A binder for this site on the NlpC/P60 family protein of Bradyrhizobium erythrophlei faced two kinds of chemistry at once: a helix bearing exposed phenylalanines and histidines, and neighbouring strands and loops rich in arginine. The binder was an 88-residue helical minibinder. All structures and binding outcomes described here were predicted by computation, and none was measured.

Target sequence: MRKTVCTVTLLLLASPQAQAHPHHHHRHQFLNAMASFNGDVQMDERIVSSRPSGCPHAFCGCEASLFRFGRIIPQLNLASNWRRFPHGAPAPGMAAVRSGHVMILQSQVARDIWYVHDGNSGGHVTREHPRSIAGYTIVDPGSASFALR

Starting binder sequence: MTREEFVEWVMSQFADTPLSEEDREDIRDLAAMLYAMMETIRREGLSPESKKGRAFKRAYKAFLGLLADLKGEPLDEEEMLRKLKAQQ

Predicted starting complex, target first:
């Protein structure tokens, strides 16, 4: 808080921590309007946690396992391993997988747009928010019939 | 115009604007959502005065505001709406 702080105050105001995120206000307004469009369904972005204890630095798979199964499943820490579950049409509780990322589908917002549980996103946090699933492979981790029995 | 063509057109407005990967994904997601709303309005023949038509207008204005903040200047509102309505 000293004389160096006065010079560094300009730098701190420019830092990511000091900057407001003005597009968050507009994003919130957009999602509220879309909720109204879809019959007043809640669609707000929520930051729900950071990297869980016991998860690696790249934690999307680990977070998905904790959310979906209630525990870390080390084989699923690698997002690409989720592709080994049976593929299927999107539904609540299924996973959307692409190279280097996996997230859990919660509720459909529109064609190819789902409210998701999304680890290691939005600045290294876990978010729940709408996301397009275009380009993702959809898998059913609730199926008992496959590789991670 | 397809959904993918619209999204890519929106992204082309930022060719010289540095964006974080997160901001790029957010723009792509919201553009896709906005297009989906227009598809529904068109498919159902809804007027701008309908509940969905009014909600679309609010989403559209919020999207323009987000893009203007990220770019540091306003985008052409009429051009974007024309692209959303394009019959190709």
């Amino acid at each position: 808080m000293r004389k160096t702080v006065c010079t560094v105050t300009l730098l701190l105001l420019a830092s990511p921590q000091a900057q407001a995120h003005p597009h968050h206000h507009h994003r919130h307004q957009f999602l509220n309007a879309m909720a109204s469009f879809n019959g007043d369904v809640q669609m707000d972005e929520r930051i729900v946690s950071s990297r869980p204890s016991g998860c690696p630095h790249a934690f999307c798979g680990c977070e998905a396992s904790l959310f979906r199964f209630g525990r870390i499943i080390p084989q699923l820490n690698l997002a690409s391993n989720w592709r080994r579950f049976p593929h299927g049409a999107p539904a609540p509780g299924m996973a959307a997988v692409r190279s280097g990322h996996v997230m859990i589908l919660q509720s459909q917002v529109a064609r190819d747009i789902w409210y998701v549980h999304d680890g290691n996103s939005g600045g290294h946090v876990t978010r729940e928010h709408p996301r397009s699933i275009a380009g993702y492979t959809i898998v059913d981790p609730g199926s008992a019939s496959f590789a991670l029995r | 115009m397809t959904r993918e063509e619209f999204v890519e057109w929106v992204m082309s407005q930022f060719a010289d604007t540095p964006l974080s990967e997160e901001d790029r994904e957010d723009i792509r997601d919201l553009a896709a959502m906005l297009y989906a709303m227009m598809e529904t309005i068109r498919r159902e023949g809804l007027s701008p005065e309908s509940k969905k038509g009014r909600a679309f207008k609010r989403a559209y204005k919020a999207f323009l505001g987000l893009l203007a903040d990220l770019k540091g200047e306003p985008l052409d509102e009429e051009e974007m709406l024309r692209k959303l309505k394009a019959q190709q």

In the starting model, binder helices 2 and 3 surrounded target Phe30 and Phe37 with mostly nonpolar side chains. Acidic residues on helix 2 paired with target arginines, and the end of helix 3 lay against target His23 and His26. Each variant was made from the best design so far, termed the incumbent, and compared with it. Mutations were carried forward only when a variant displaced the incumbent.

With D23S+L34Y+F56W, the binder was predicted to grip the target worse. In the incumbent, Asp23 hydrogen-bonded to target His23, Leu34 rested on target Phe30, and Phe56 grazed target Phe37. The variant could not be placed reliably, so no new contacts were available to explain the decline.

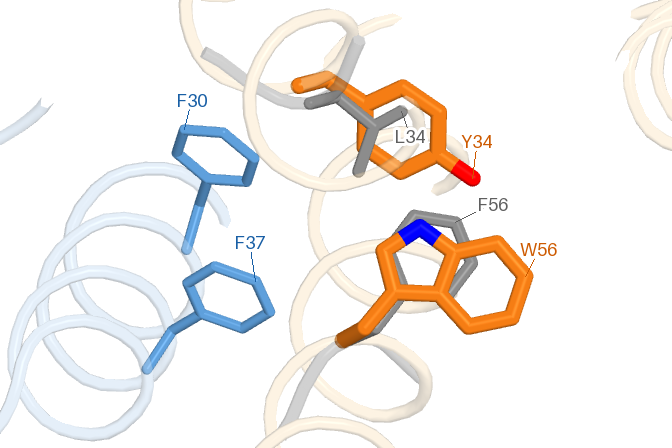
L34Y+F56W beside target Phe30 and Phe37, with old side chains in gray, new ones in orange and target residues in blue. Here and below, any dashes link polar atoms that lie close in one sampled model; a bond that most other predictions lack is treated as absent in the text.

Carrying E25D+K51E, the binder was expected to bind much like the incumbent, which was retained. Glu25 on helix 2 had formed salt bridges with target Arg98 and Arg131, whereas the shorter aspartate reached only Arg98. Lys51 on helix 3 had skimmed target Ser36 and Asp40, and its replacement found no stable partner. Binder Met37 also left target Phe30. Together, these losses appeared tolerable.

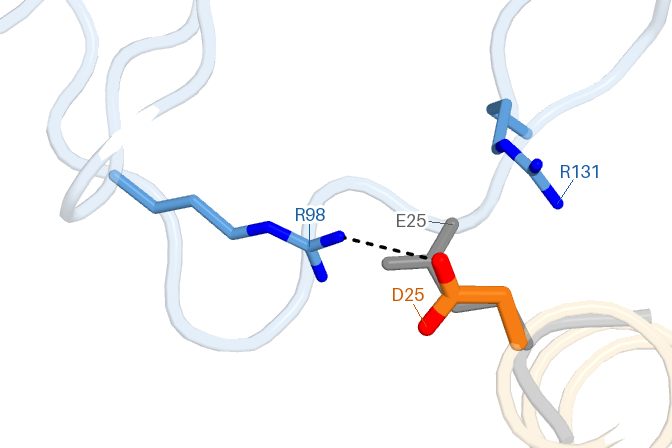
E25D with target Arg98 and Arg131.

The D26E+L70Y change increased the binder's predicted affinity, and this variant became the incumbent. Glu26 on helix 2 preserved the salt bridge to target Arg27, and Tyr70 on helix 3 lay against target His23, as leucine had. Binder Phe56 also settled onto target Phe37. A longer acid may have reached its partner more easily, and an aromatic ring may have suited the histidine, but the contributions were not separated.

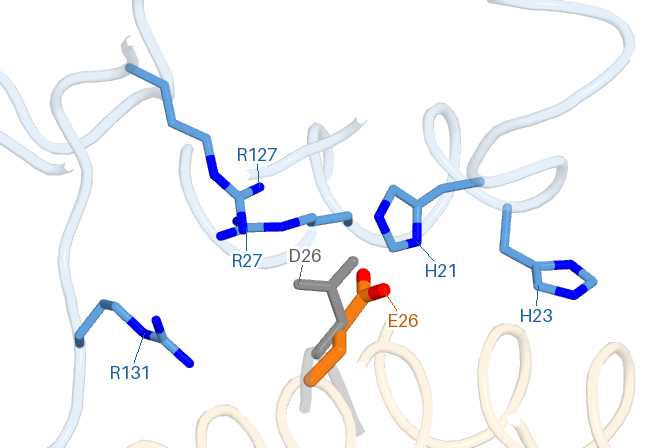
D26E among target His21, His23, Arg27, Arg127 and Arg131.

With R3Q+T40V+L81Y, the modelled grip weakened. Arg3 on helix 1 had packed against target Arg111 and hydrogen-bonded to its backbone despite their like charges; glutamine made no lasting contact. Binder Val40 met target Phe37 as threonine had, and position 81 on helix 4 stayed out of the interface. Loss of the arginine was the likeliest cause, although it was not tested alone.

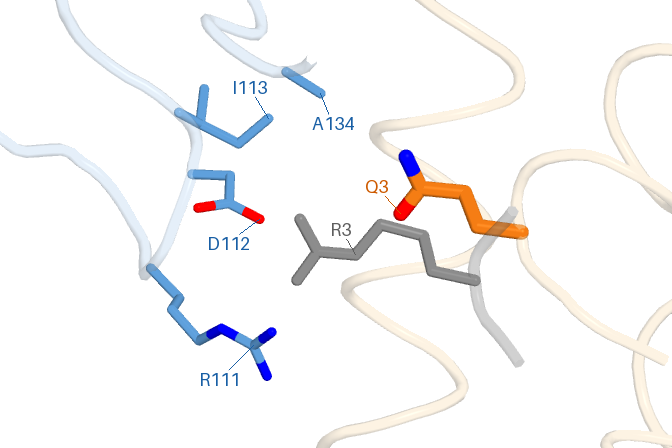
R3Q near target Arg111, Asp112, Ile113 and Ala134.

Carrying R3K+A62R, the binder was predicted to bind far worse than the incumbent, and no dependable complex emerged. Ala62 on helix 3 had sat against target Gln29 and Phe30, where a long, charged side chain may not have fitted. Lysine might also have failed to reproduce the hold of binder Arg3 on target Arg111.

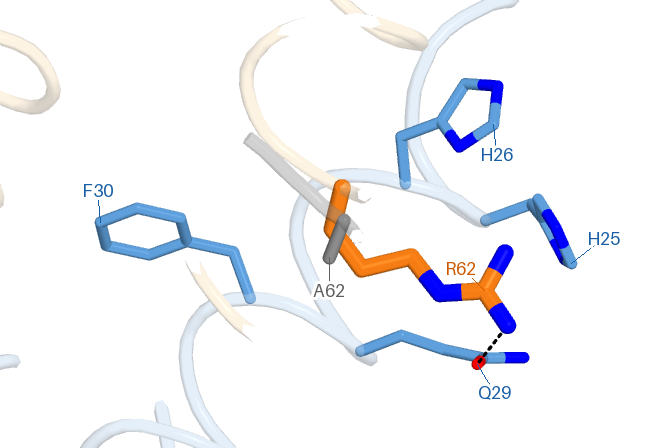
A62R with target His25, His26, Gln29 and Phe30.

The E22D+R58E change decreased the computed affinity. Glu22 on helix 2 had hydrogen-bonded to target His21 and the backbone of target Gly122, while aspartate, a methylene shorter, made no persistent contact. On helix 3, Arg58 had hydrogen-bonded to target Ser36, but glutamate only brushed target Ala33. A new salt bridge from binder Arg3 to target Asp112, and hydrogen bonds from the helix 3 backbone to target His26, evidently did not compensate.

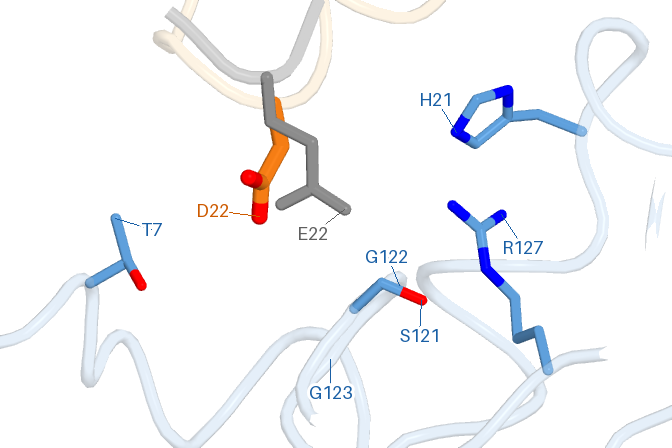
E22D near target His21, Ser121, Gly122, Gly123 and Arg127.

With T40I+A55Y+F56V, the binder was expected to hold the target far less well. Each mutated position still touched target Phe37, and Tyr55 kept alanine's contact with target Ser36. However, the binder shifted, and its Arg3 and Glu22 lost their hydrogen bonds to the target backbone at Arg111 and Gly122. Reshaping this patch, perhaps chiefly through the bulky tyrosine, may have displaced distant parts of the interface.

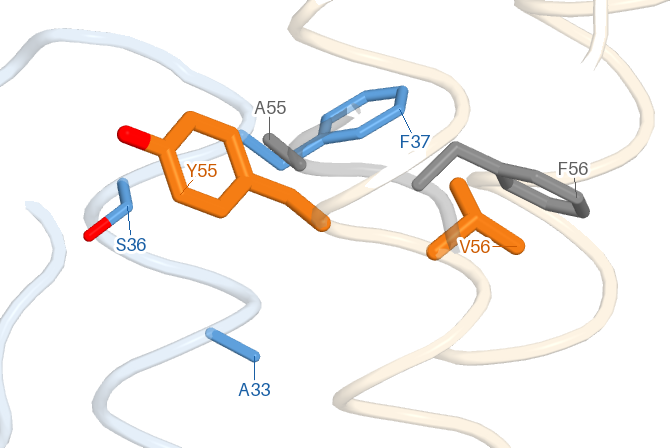
A55Y+F56V with target Ala33, Ser36 and Phe37.

Carrying A59Y+G65Y, the binder bound far worse than the incumbent in the prediction. On helix 3, Ala59 had lain against target Phe30, and Gly65 had scarcely reached target His26. The variant's placement was uncertain, so crowding by large rings at these formerly small positions remained only a plausible explanation.

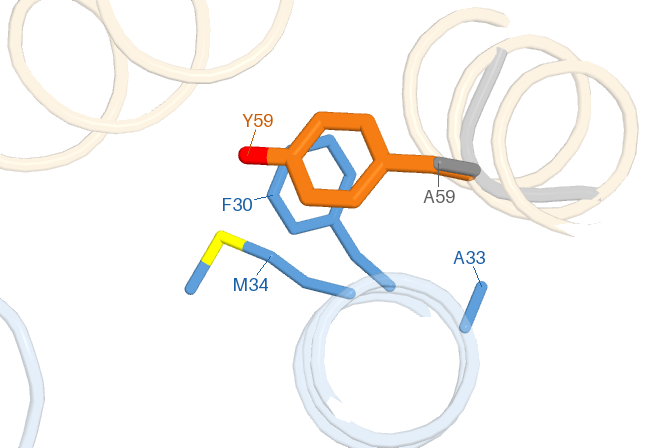
A59Y with target Phe30, Ala33 and Met34, the variant superimposed on the earlier design's pose.

The R28E+L30A+G65D change raised the predicted affinity and was carried forward. On helix 2, position 28 had no regular target contact before or after, and Ala30 still touched target Phe30 despite being smaller than leucine. Binder Asp65 now packed against target His26, and binder Glu26 gained a salt bridge to target Arg127. Alanine may have allowed closer seating, and the added negative charge may have suited this basic site, but no mutation could be credited individually.

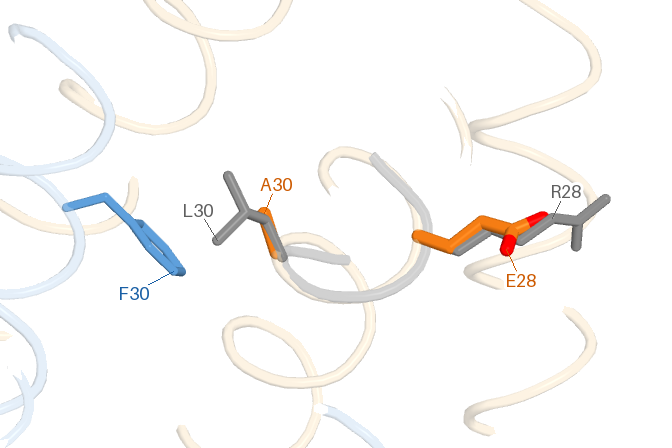
L30A+R28E with target Phe30.

With E22D+R58E, now made on the new incumbent, the modelled grip was far weaker. Binder Glu22 had contacted target Ser121, hydrogen-bonded to the backbone of target Gly122 and paired with target Arg127; aspartate merely skimmed target residues 121 to 123. Binder position 58 again lost its hydrogen bond to target Ser36. Extra packing on target Pro22 and Arg27 did not rescue the variant. The larger penalty may have arisen because Glu22 now had a salt bridge to lose.

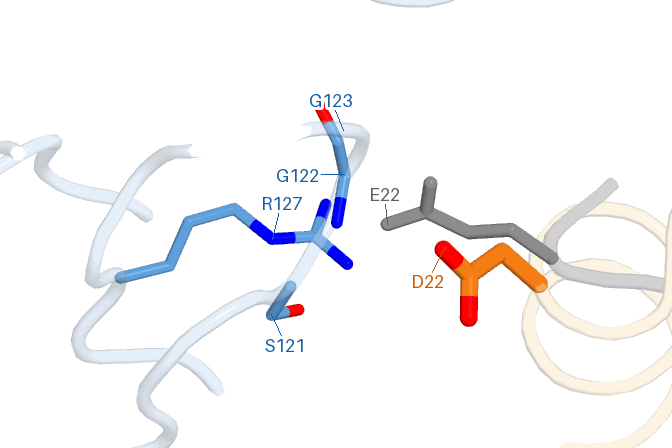
E22D beside target Ser121, Gly122, Gly123 and Arg127.

Carrying M33L+L34F, the binder was predicted to bind better than the incumbent and replaced it. Leu33 on helix 2 kept methionine's contacts with target Phe30, Ile113 and Pro130, while exchanging target Met34 for Met43. Binder Phe34 met target Phe30, as leucine had. Elsewhere, binder Arg3 gained a salt bridge to target Asp112, and packing on target Arg27 and Ser132 increased, although binder Met37 left target Phe30 and binder Glu39 lost its bridge to target Arg111. The pair probably fitted the nonpolar surface better, possibly helped by contact between aromatic rings.

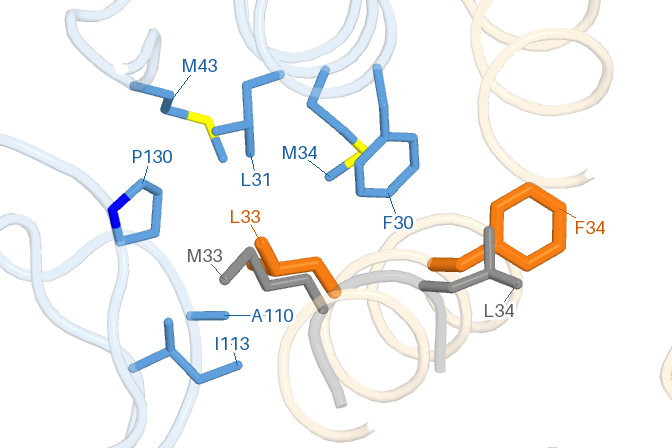
M33L+L34F among target Phe30, Met34, Met43, Ile113 and Pro130.

The L33I+L66Y+Y70T change sharply decreased the computed affinity. Binder Ile33 occupied much the same patch as leucine, touching target Met34 and Val109 instead of Met43, and binder Tyr66 retained contact with target His23, His26 and Arg27. Binder Thr70, however, hardly reached target His23, and the bridge from binder Arg3 to target Asp112 disappeared. Reduced cover of the histidine may have contributed, as may the lower helix propensity of β-branched residues.

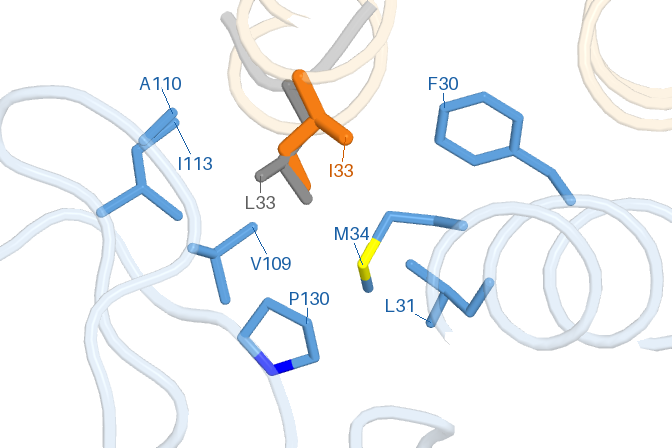
L33I among target Phe30, Met34, Val109, Ile113 and Pro130.

With A55V+R58Y, the binder was predicted to grip far worse. On helix 3, Val55 still met target Ser36 and Phe37, and Tyr58 rested on target Ala33, which arginine had only grazed. Yet binder Lys51, Phe56 and Ala59 lost their respective contacts with target Asp40, Phe37 and Phe30, and binder Glu26 approached the like charge of target Glu45. Added bulk may have propped helix 3 away from the target, in keeping with the earlier variant containing A55Y.

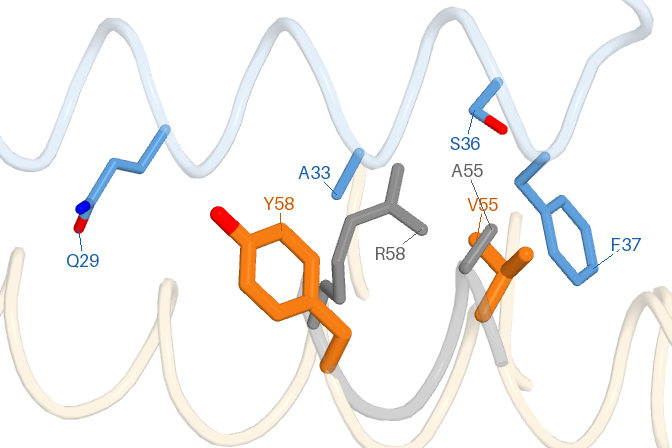
A55V+R58Y with target Gln29, Ala33, Ser36 and Phe37.

Carrying D23S+L33V, the binder was expected to bind far worse than the incumbent, and its position on the target could not be established. Binder Asp23 had made only glancing contact with target His23, whereas Leu33 had nestled among target Phe30, Met43, Ile113 and Pro130. Valine may have been too short for that space. However, the earlier variant containing D23S had also lacked a reliable placement, so the serine could not be excluded as a cause.

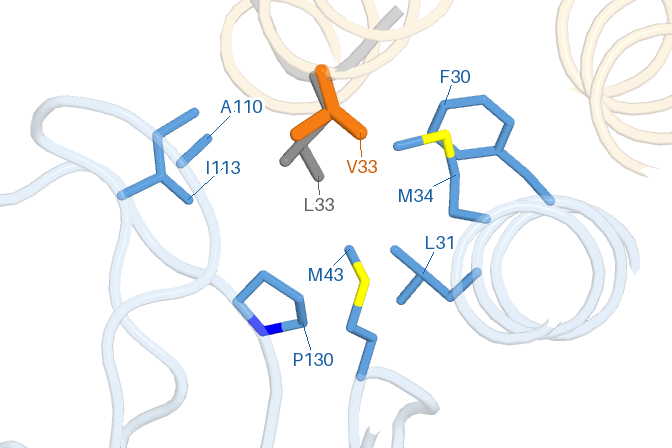
L33V with target Phe30, Met43, Ile113 and Pro130, the variant superimposed on the earlier design's pose.

The E22D+A30L+Y70V change lowered the predicted affinity. Binder Asp22 gave up glutamate's contacts with target Ser121, Gly122 and Arg127, and only brushed target Gly123. Binder Leu30 and Val70 still touched target Phe30 and His23, respectively. The binder shifted, gaining packing on target Ile113, Arg131 and Ala134 while its Arg3 lost the bonds to target Arg111 and Asp112. The shortened acid was again a suspect, although either accompanying mutation could have altered the seating.

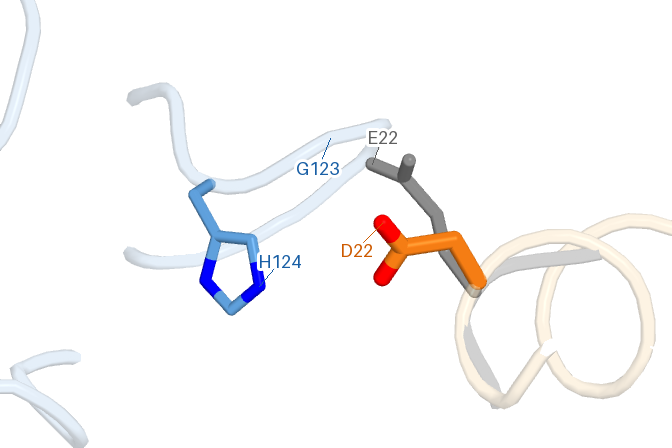
E22D near target Gly123 and His124, the old binder superimposed on the new pose.

With E21I+F63I, the computed grip was far weaker, and no trustworthy arrangement of the complex was obtained. Glu21 on helix 2 had been only marginally in touch with target Arg98, whereas Phe63 on helix 3 had packed directly against target Phe30. Removal of that ring seemed the more probable cause, though this rested on the old contacts alone.

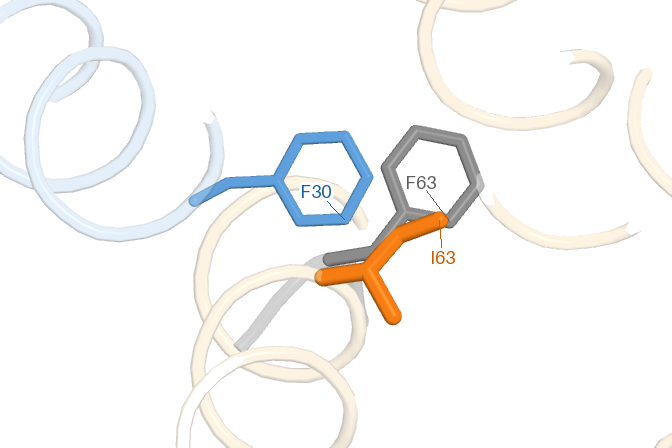
F63I beside target Phe30.

Carrying E26S+L46R, the binder was predicted to bind far worse than the incumbent. Binder Glu26 had lain along target Arg27 and paired with target Arg127; the short, neutral serine scarcely reached either. In a binder loop, Leu46 had grazed target Phe37, and arginine found no partner. The hydrogen bond to target Arg111, the bridge to target Asp40 and packing on target Ser36 were also lost, against gains at target His23 and Phe30. Removing an acid while adding a positive charge probably suited this arginine-rich site poorly.

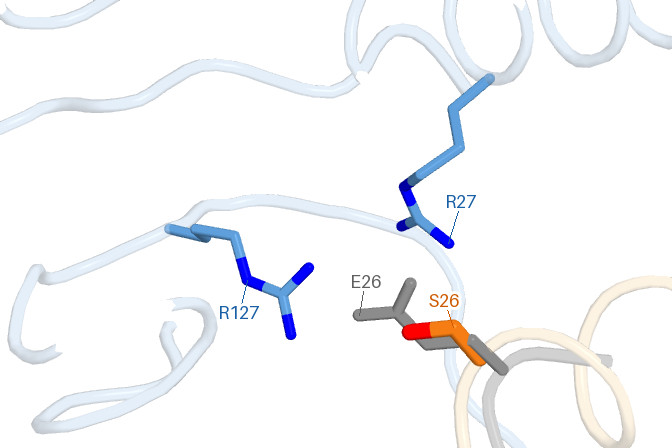
E26S with target Arg27 and Arg127.

The best design overall combined D26E+L70Y, R28E+L30A+G65D and M33L+L34F. It was predicted to bind far better than the starting design, and its interface was modelled with confidence.

Final binder sequence: MTREEFVEWVMSQFADTPLSEEDREEIEDAAALFYAMMETIRREGLSPESKKGRAFKRAYKAFLDLLADYKGEPLDEEEMLRKLKAQQ

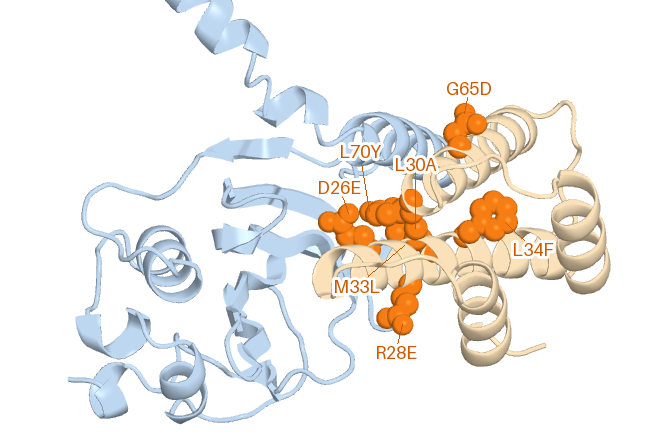
The whole final complex, with the target in pale blue, the binder in pale orange and side chains that differ from the start as orange spheres.

Because mutations were always made in groups, preferences at single positions remained inferences. The predictions favored a closely fitted nonpolar surface around target Phe30, built from small binder residues (Ala30, Ala59 and Ala62), aromatic ones (Phe34 and Phe63), and Leu33, which also reached target Met43, Ile113 and Pro130. Target Phe37 was covered by binder Met37, Thr40, Ile41, Lys52, Ala55 and Phe56, and target His23 and His26 by binder Asp65, Leu66, Asp69 and Tyr70.

Toward the target's arginines, the predictions favored acids on helix 2: the long reach of glutamate at positions 22 and 26, supported by Asp29 and by position 25, where either acid appeared acceptable. Binder Arg3 was best retained against target Arg111 and Asp112. They disfavored variants that enlarged binder Ala55, Ala59 or Ala62, shortened Glu22 or Glu26, placed serine at position 23, or put β-branched residues at positions 33, 63 or 70.